# A minibinder against a Leptospira OmpA-like domain

A phenylalanine in a loop just past the end of a helix is the most distinctive residue of this site on the target, an OmpA-like domain-containing protein from Leptospira. The binder is a 76-residue protein built of strands and loops. All structures and binding outcomes here are computational estimates, and none has been measured.

Target sequence: MIFENPYQKTEKQTDVTSFTIYFAKKSNLIPKPDLVRLQTVADFLNRNRNYEIHIDAHAVEGKNNEENIMISEKRSLEVERFLLIHFVEPNQIRRLFYGNTKSPNQTKEHEALNRRVEIQLHPMN

Starting binder sequence: EKPLKIYLYDDDGDILYYYDYRDNDDNIFYIDDDGYFYVNGRQRPRKILRVGDLEYDVNPYKDEDGDLVIRFVRRQ

Backbone model:
Amino acid sequence: MIFENPYQKTEKQTDVTSFTIYFAKKSNLIPKPDLVRLQTVADFLNRNRNYEIHIDAHAVEGKNNEENIMISEKRSLEVERFLLIHFVEPNQIRRLFYGNTKSPNQTKEHEALNRRVEIQLHPMN
Amino acid sequence: EKPLKIYLYDDDGDILYYYDYRDNDDNIFYIDDDGYFYVNGRQRPRKILRVGDLEYDVNPYKDEDGDLVIRFVRRQ
């Protein structure tokens, strides 16, 4: 039955298109489970040169806007460094950091949800 | 395919990060006779890795067992 050839349709589909890394207060240390996920992402990007990763970093726990920008930049750089040492091409990485400007709820009970880097995989243009 | 080991060193020469691709079937790693490193058939010619304001020397080689090694060593 030509209608039952499923592996013509089973090019590996991954639905790992986005996830969020959460950080401890004023930390840029990536938790170990997230390093495991990032290594899988790096392997995917190395096999798929037509994909890019978007890194969007945030911090709300700094003493002021300048410190939030600095913390968010450090978080974004730690993710980028990990990908680069796992051979991801620089042109596959879009890295941005926002301080607290993209965190709509900055109450203390929501602080842990805002200490984050958002990761997305996209086909290039 | 030979295993690949990567090492990231701090300024004091201590290992900051280590990874061993020993069980990796998803990638093909190769160093040619001129010392150029390849991932999945594409040459990775960078001798210097830049991350923000930091720079690392990138040193690919084969060890005595024929395993592939890359060291990332912080530049001054």

In the starting model, target Phe87 is surrounded by binder Leu4, Tyr21, Phe29, Phe37, Val39, Arg44 and Ile70. The binder's strands also cover the preceding target helix, from Leu77 to His86. Each design mutates the parent, meaning the best binder so far.

## The helix face and the rim of the phenylalanine pocket

The first design combines Tyr17Gln with Arg44Lys and is predicted to bind worse than the parent. Binder Tyr17, on strand 2, lies against target Phe82, Ile85 and His86 and hydrogen-bonds to His86, whereas glutamine only grazes Arg81 and Ile85. In a binder loop, Lys44 keeps arginine's contact with target Phe87 and salt bridge to Glu89, adds a hydrogen bond to the Phe87 backbone, and no longer lies near the like-charged Arg49. The contacts suggest that the cost arises at position 17.

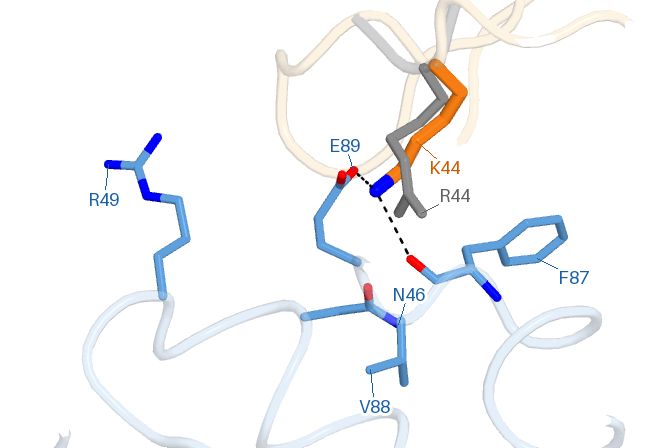
Arg44Lys beside target Arg49, Phe87 and Glu89, with the old side chain in gray, the new one in orange and target residues in blue. Dashes in these pictures mark polar contacts in a single prediction; the text goes by what most predictions agree on, which may be fewer bonds.

Tyr17Gln alone is predicted to bind far worse. The hydrogen bond to target His86 disappears, and only faint contact with the helix remains. A flexible amide probably cannot replace the broad surface of an aromatic ring. The milder loss in the previous design hints that Arg44Lys partly compensates.

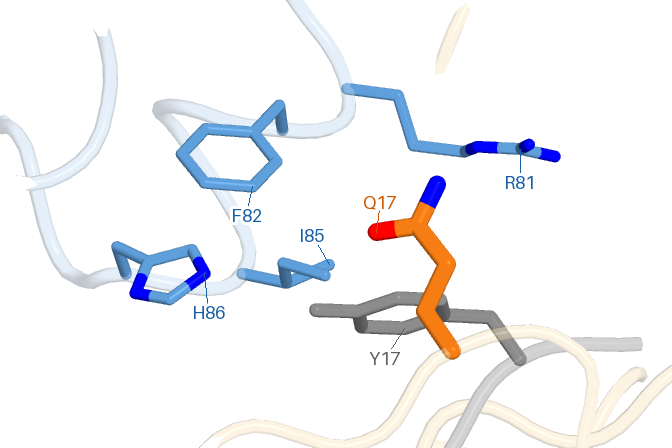
Tyr17Gln beside target Arg81, Phe82, Ile85 and His86.

## The hydrophobic core of the interface

Arg46Ile with Ile70Ser is predicted to be strongly deleterious. In the parent, binder loop residue Arg46 has no consistent target contact, while Ile70 on strand 7 touches target Phe87. The variant cannot be placed reliably on the target. A small polar serine plausibly suits the pocket poorly, although the two mutations are not separated.

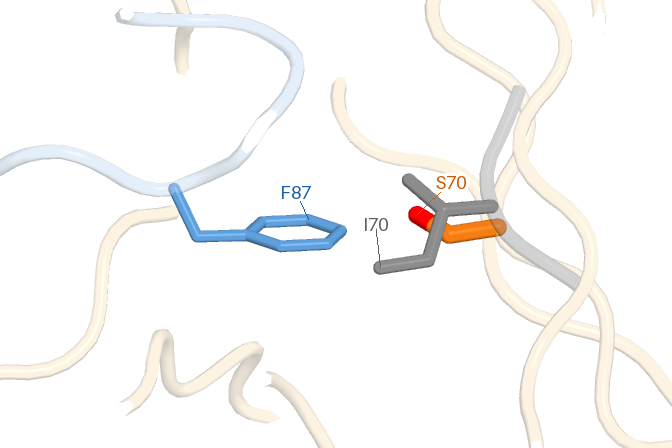
Ile70Ser near target Phe87, with the variant overlaid on the parent's pose.

The design carrying Ile6Ala and Leu8His scores far below the parent. Both positions are on binder strand 1, where Ile6 rests against target Ile85 and His86, and Leu8 against Arg81. Alanine removes nonpolar bulk and histidine introduces a polar ring. Either could disturb the fit, but the model gives no dependable arrangement to inspect.

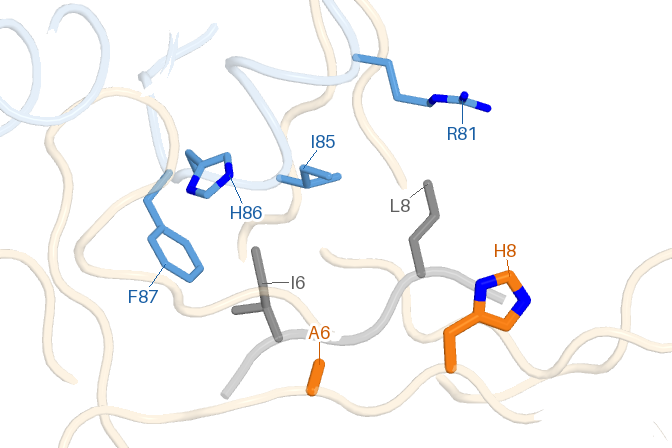
Ile6Ala and Leu8His, overlaid on the parent's pose, near target Arg81, Ile85, His86 and Phe87.

Val39Leu is predicted to destabilize the complex substantially. Valine on binder strand 4 touches target Phe87. Leucine keeps that contact and reaches target Asn46, while binder Ile6 loses contact with target Ile85. The longer side chain may crowd the pocket despite its similar chemistry.

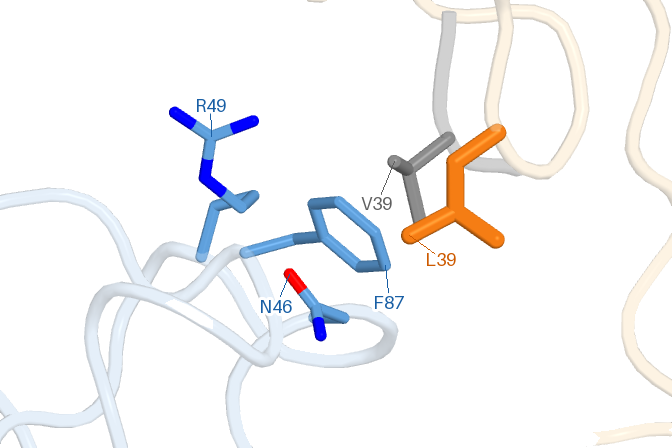
Val39Leu beside target Asn46, Arg49 and Phe87.

Tyr9Leu with Ile70Val is predicted to bind better, and this design becomes the parent. Position 9, on binder strand 1, has no consistent target contact with either side chain. Val70 still touches target Phe87 and, unlike serine, remains nonpolar and branched. Slightly more room for the ring might help, but the contacts do not explain the gain, and neither mutation can be credited alone.

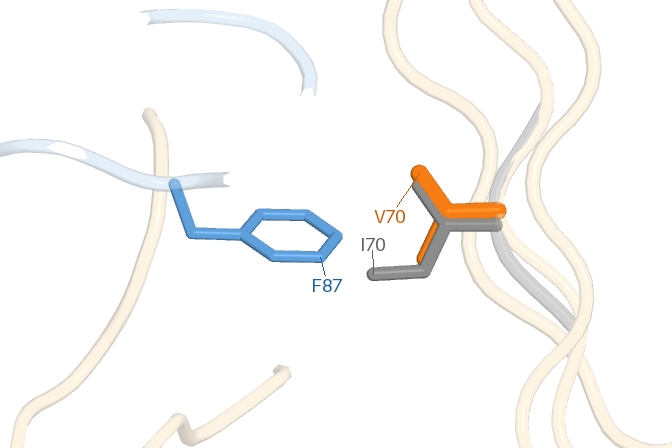
Ile70Val beside target Phe87.

## The helix face, pocket wall and salt bridge

Combining Tyr17Gln with Arg44Asn is predicted to be strongly deleterious. The binder shifts on the target, leaving Gln17 just brushing target Glu78 and Arg81. In this parent, binder Arg44 hydrogen-bonds to the backbone of target Phe87 and pairs with Glu89. The shorter, uncharged asparagine still touches Phe87 but makes neither polar interaction, so both mutations may contribute.

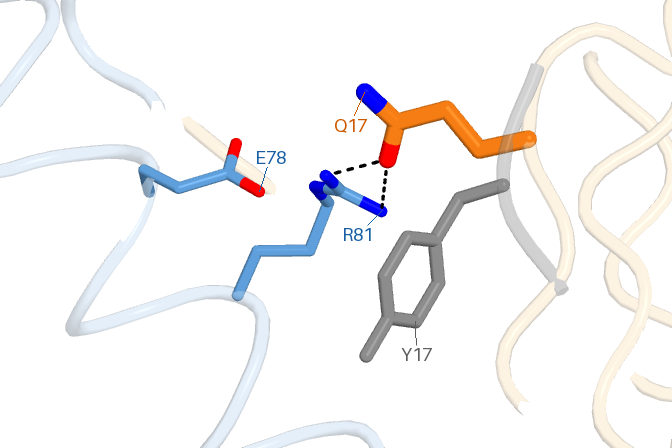
Tyr17Gln near target Glu78 and Arg81, with the parent overlaid on the new pose.

Val39Asp scores far below the parent. It puts a carboxylate where valine meets target Phe87, and no reliable complex emerges. Stripping water from a charge beside an aromatic ring is probably costly, even with target Arg49 nearby. Together with the leucine result, this suggests that binder position 39 is sensitive to both size and polarity.

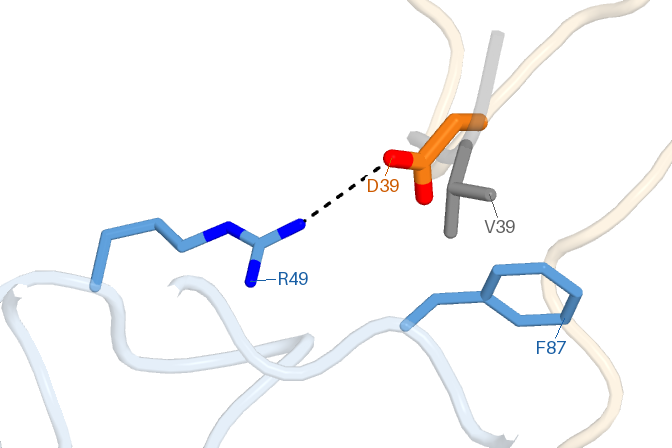
Val39Asp near target Arg49 and Phe87.

Arg44Lys on its own is predicted to stabilize the complex, and it is carried forward. Lysine preserves arginine's packing and backbone hydrogen bond with target Phe87, as well as the salt bridge to Glu89. The gains appear in the binder's loops, where Asn24 now hydrogen-bonds to target Asp43, and Asn40 to the backbone of target Asn46. The slimmer cation may let these loops settle against the target.

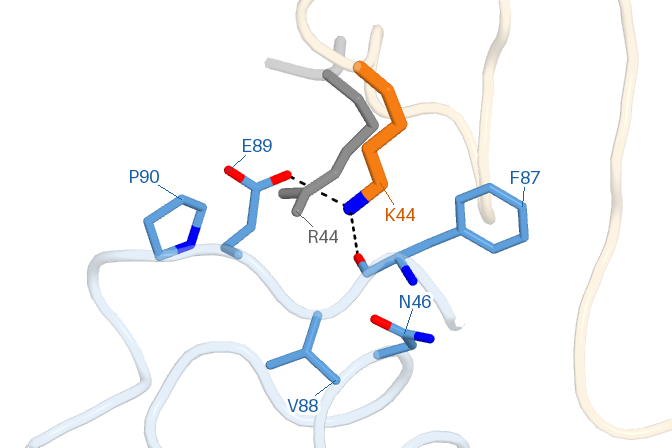
Arg44Lys beside target Asn46, Phe87 and Glu89.

Applied to this new parent, Tyr17Gln is predicted to bind far worse. Glutamine again gives up the tyrosine's packing and its hydrogen bond to target His86. Neighboring binder Tyr19 picks up target Phe82 and Ile85 but loses its hold on target Gln39. It appears to cover the vacated surface at the expense of its own interactions.

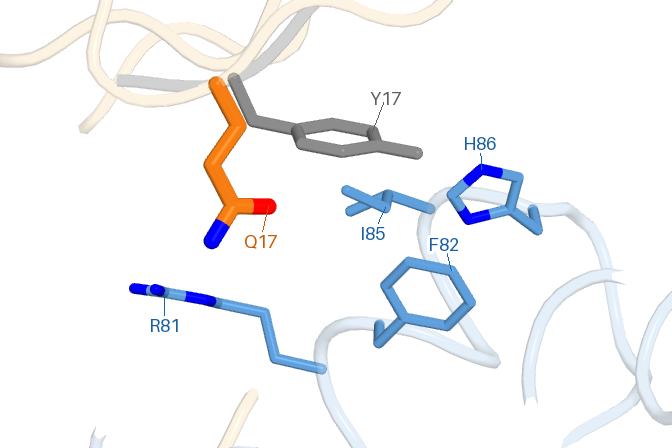
Tyr17Gln with target Arg81, Phe82, Ile85 and His86.

Pairing Tyr17Gln with Val39Leu is predicted to destabilize the complex greatly. The binder moves, so that Gln17 only skims target Glu78, and Leu39 meets target Asn46 instead of Phe87. Each mutation has already scored poorly alone, and together they loosen the modelled contact with both the helix and the phenylalanine.

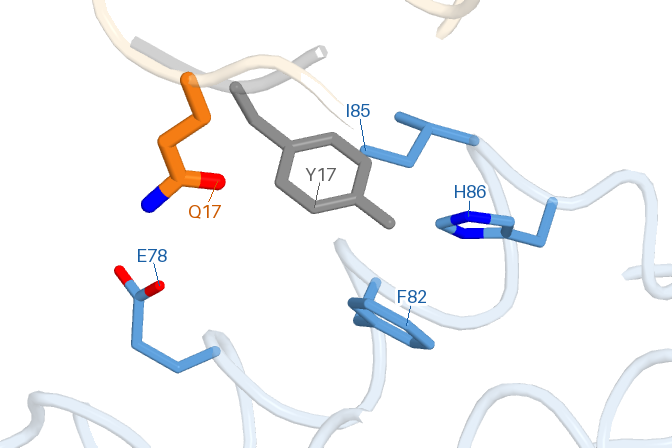
Tyr17Gln with target Glu78, Phe82, Ile85 and His86.

Tyr17Gln with Leu68Ile scores far below the parent. Position 68, on binder strand 7, makes no lasting target contact before or after. Gln17 has only glancing contact with target Arg81 and Ile85, and binder Tyr19 again trades target Gln39 for Phe82. The pattern resembles Tyr17Gln alone, with no sign of rescue.

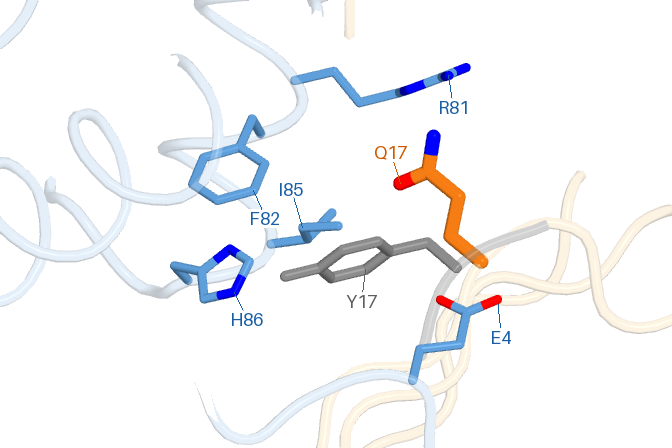
Tyr17Gln with target Glu4, Arg81, Phe82, Ile85 and His86.

## The pocket lining and nearby strand positions

Phe37Tyr with Arg50Phe is predicted to bind far worse. In the parent, binder Phe37 on strand 4 lies against target Phe87, while Arg50 on strand 5 scarcely reaches target Leu84. The variant has no trustworthy placement. A hydroxyl added to the pocket could be responsible, as could the exchange of a charged side chain for an aromatic one.

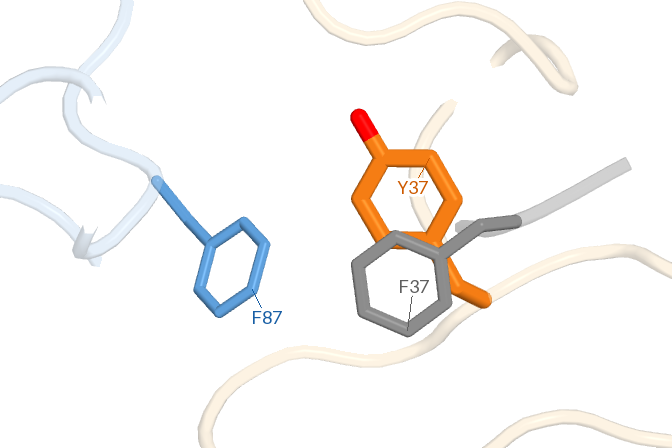
Phe37Tyr near target Phe87, with the variant overlaid on the parent's pose.

Val73Thr is predicted to be neutral, and the parent is retained. Neither side chain at this position on binder strand 7 engages the target consistently. Threonine has nearly the shape of valine and also suits strands, which probably explains the tolerance.

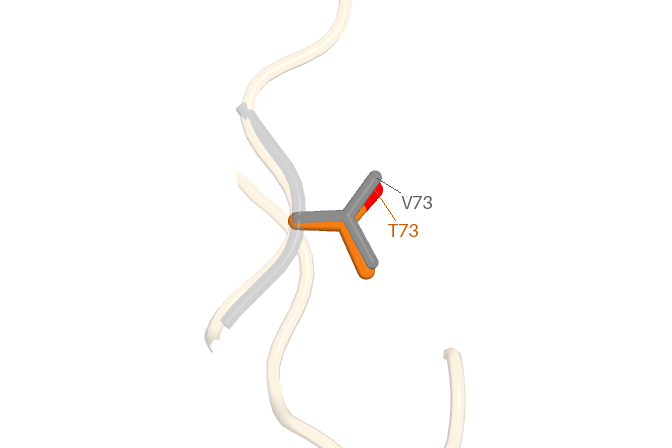
Val73Thr, with no target residue close enough to be drawn.

## The polar loops

Asp23Glu is predicted to be strongly deleterious. Neither acid has a persistent target contact, but the adjacent binder Asn24 loses its hydrogen bond to target Asp43. Binder Asp26 also ceases to lie near Asp43, which should if anything relieve repulsion. The extra methylene may reshape the loop, though the contacts only partly explain so large a loss.

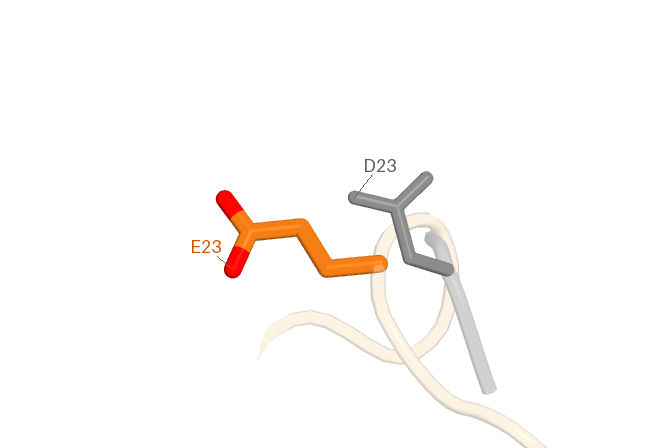
Asp23Glu, with the parent overlaid on the new pose and no target residue close enough to be drawn.

Asn40Lys scores far below the parent. Binder Asn40 hydrogen-bonds to the backbone of target Asn46, and with lysine in its place the binder's position becomes uncertain. A long cation probably cannot reproduce the short amide's geometry, and it may be repelled by target Arg47 and Arg49.

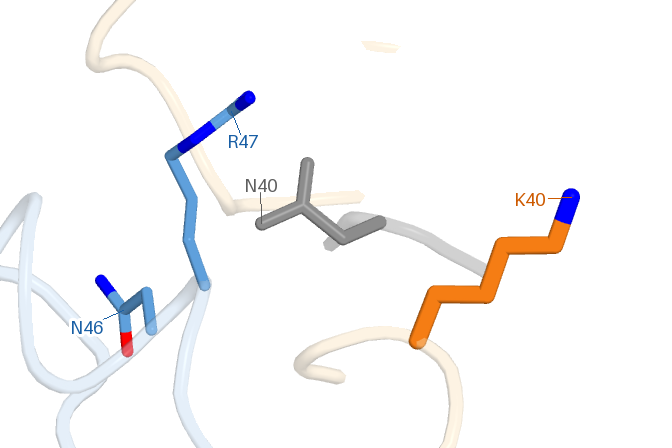
Asn40Lys, overlaid on the parent's pose, near target Asn46 and Arg47.

## The interface as a whole

The best design carries Tyr9Leu, Arg44Lys and Ile70Val. It is predicted to bind better than the starting binder, and its interface is modelled with confidence.

Final binder sequence: EKPLKIYLLDDDGDILYYYDYRDNDDNIFYIDDDGYFYVNGRQKPRKILRVGDLEYDVNPYKDEDGDLVVRFVRRQ

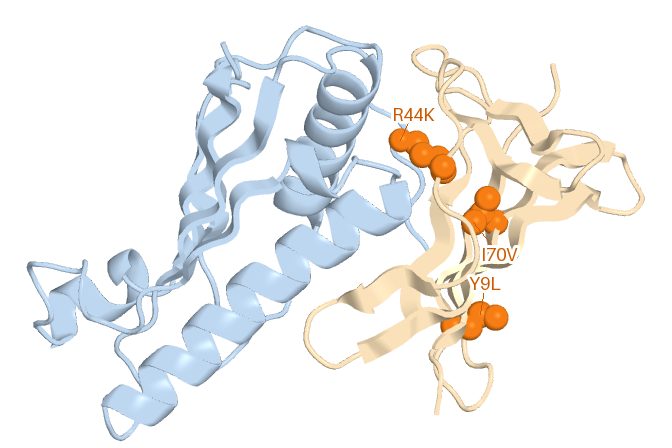
The final complex, with the target in pale blue, the binder in pale orange and the side chains that differ from the start as orange spheres.

The predictions favor a closely fitted, largely nonpolar pocket for target Phe87, formed here by binder Leu4, Ile6, Tyr21, Phe29, Phe37, Val39, Val70 and Phe72. Position 39 prefers valine to either leucine or aspartate, and position 70 accepts valine or isoleucine. Against the target helix, the models favor Tyr17, whose ring covers the surface while the residue hydrogen-bonds to target His86. Every design with glutamine there scores below its parent.

At the rim, the predictions favor a cation at binder position 44 to pair with target Glu89, with lysine ahead of arginine. They also favor keeping binder Asp23, Asn24 and Asn40, in the loops that meet target Asp43 and Asn46. Smaller or more polar replacements at binder positions 6, 8 and 37, and serine at 70, look best avoided, though that evidence comes only from paired mutations. Even a conservative change outside the direct contacts can be costly in these models when it adjoins a hydrogen-bonding loop residue.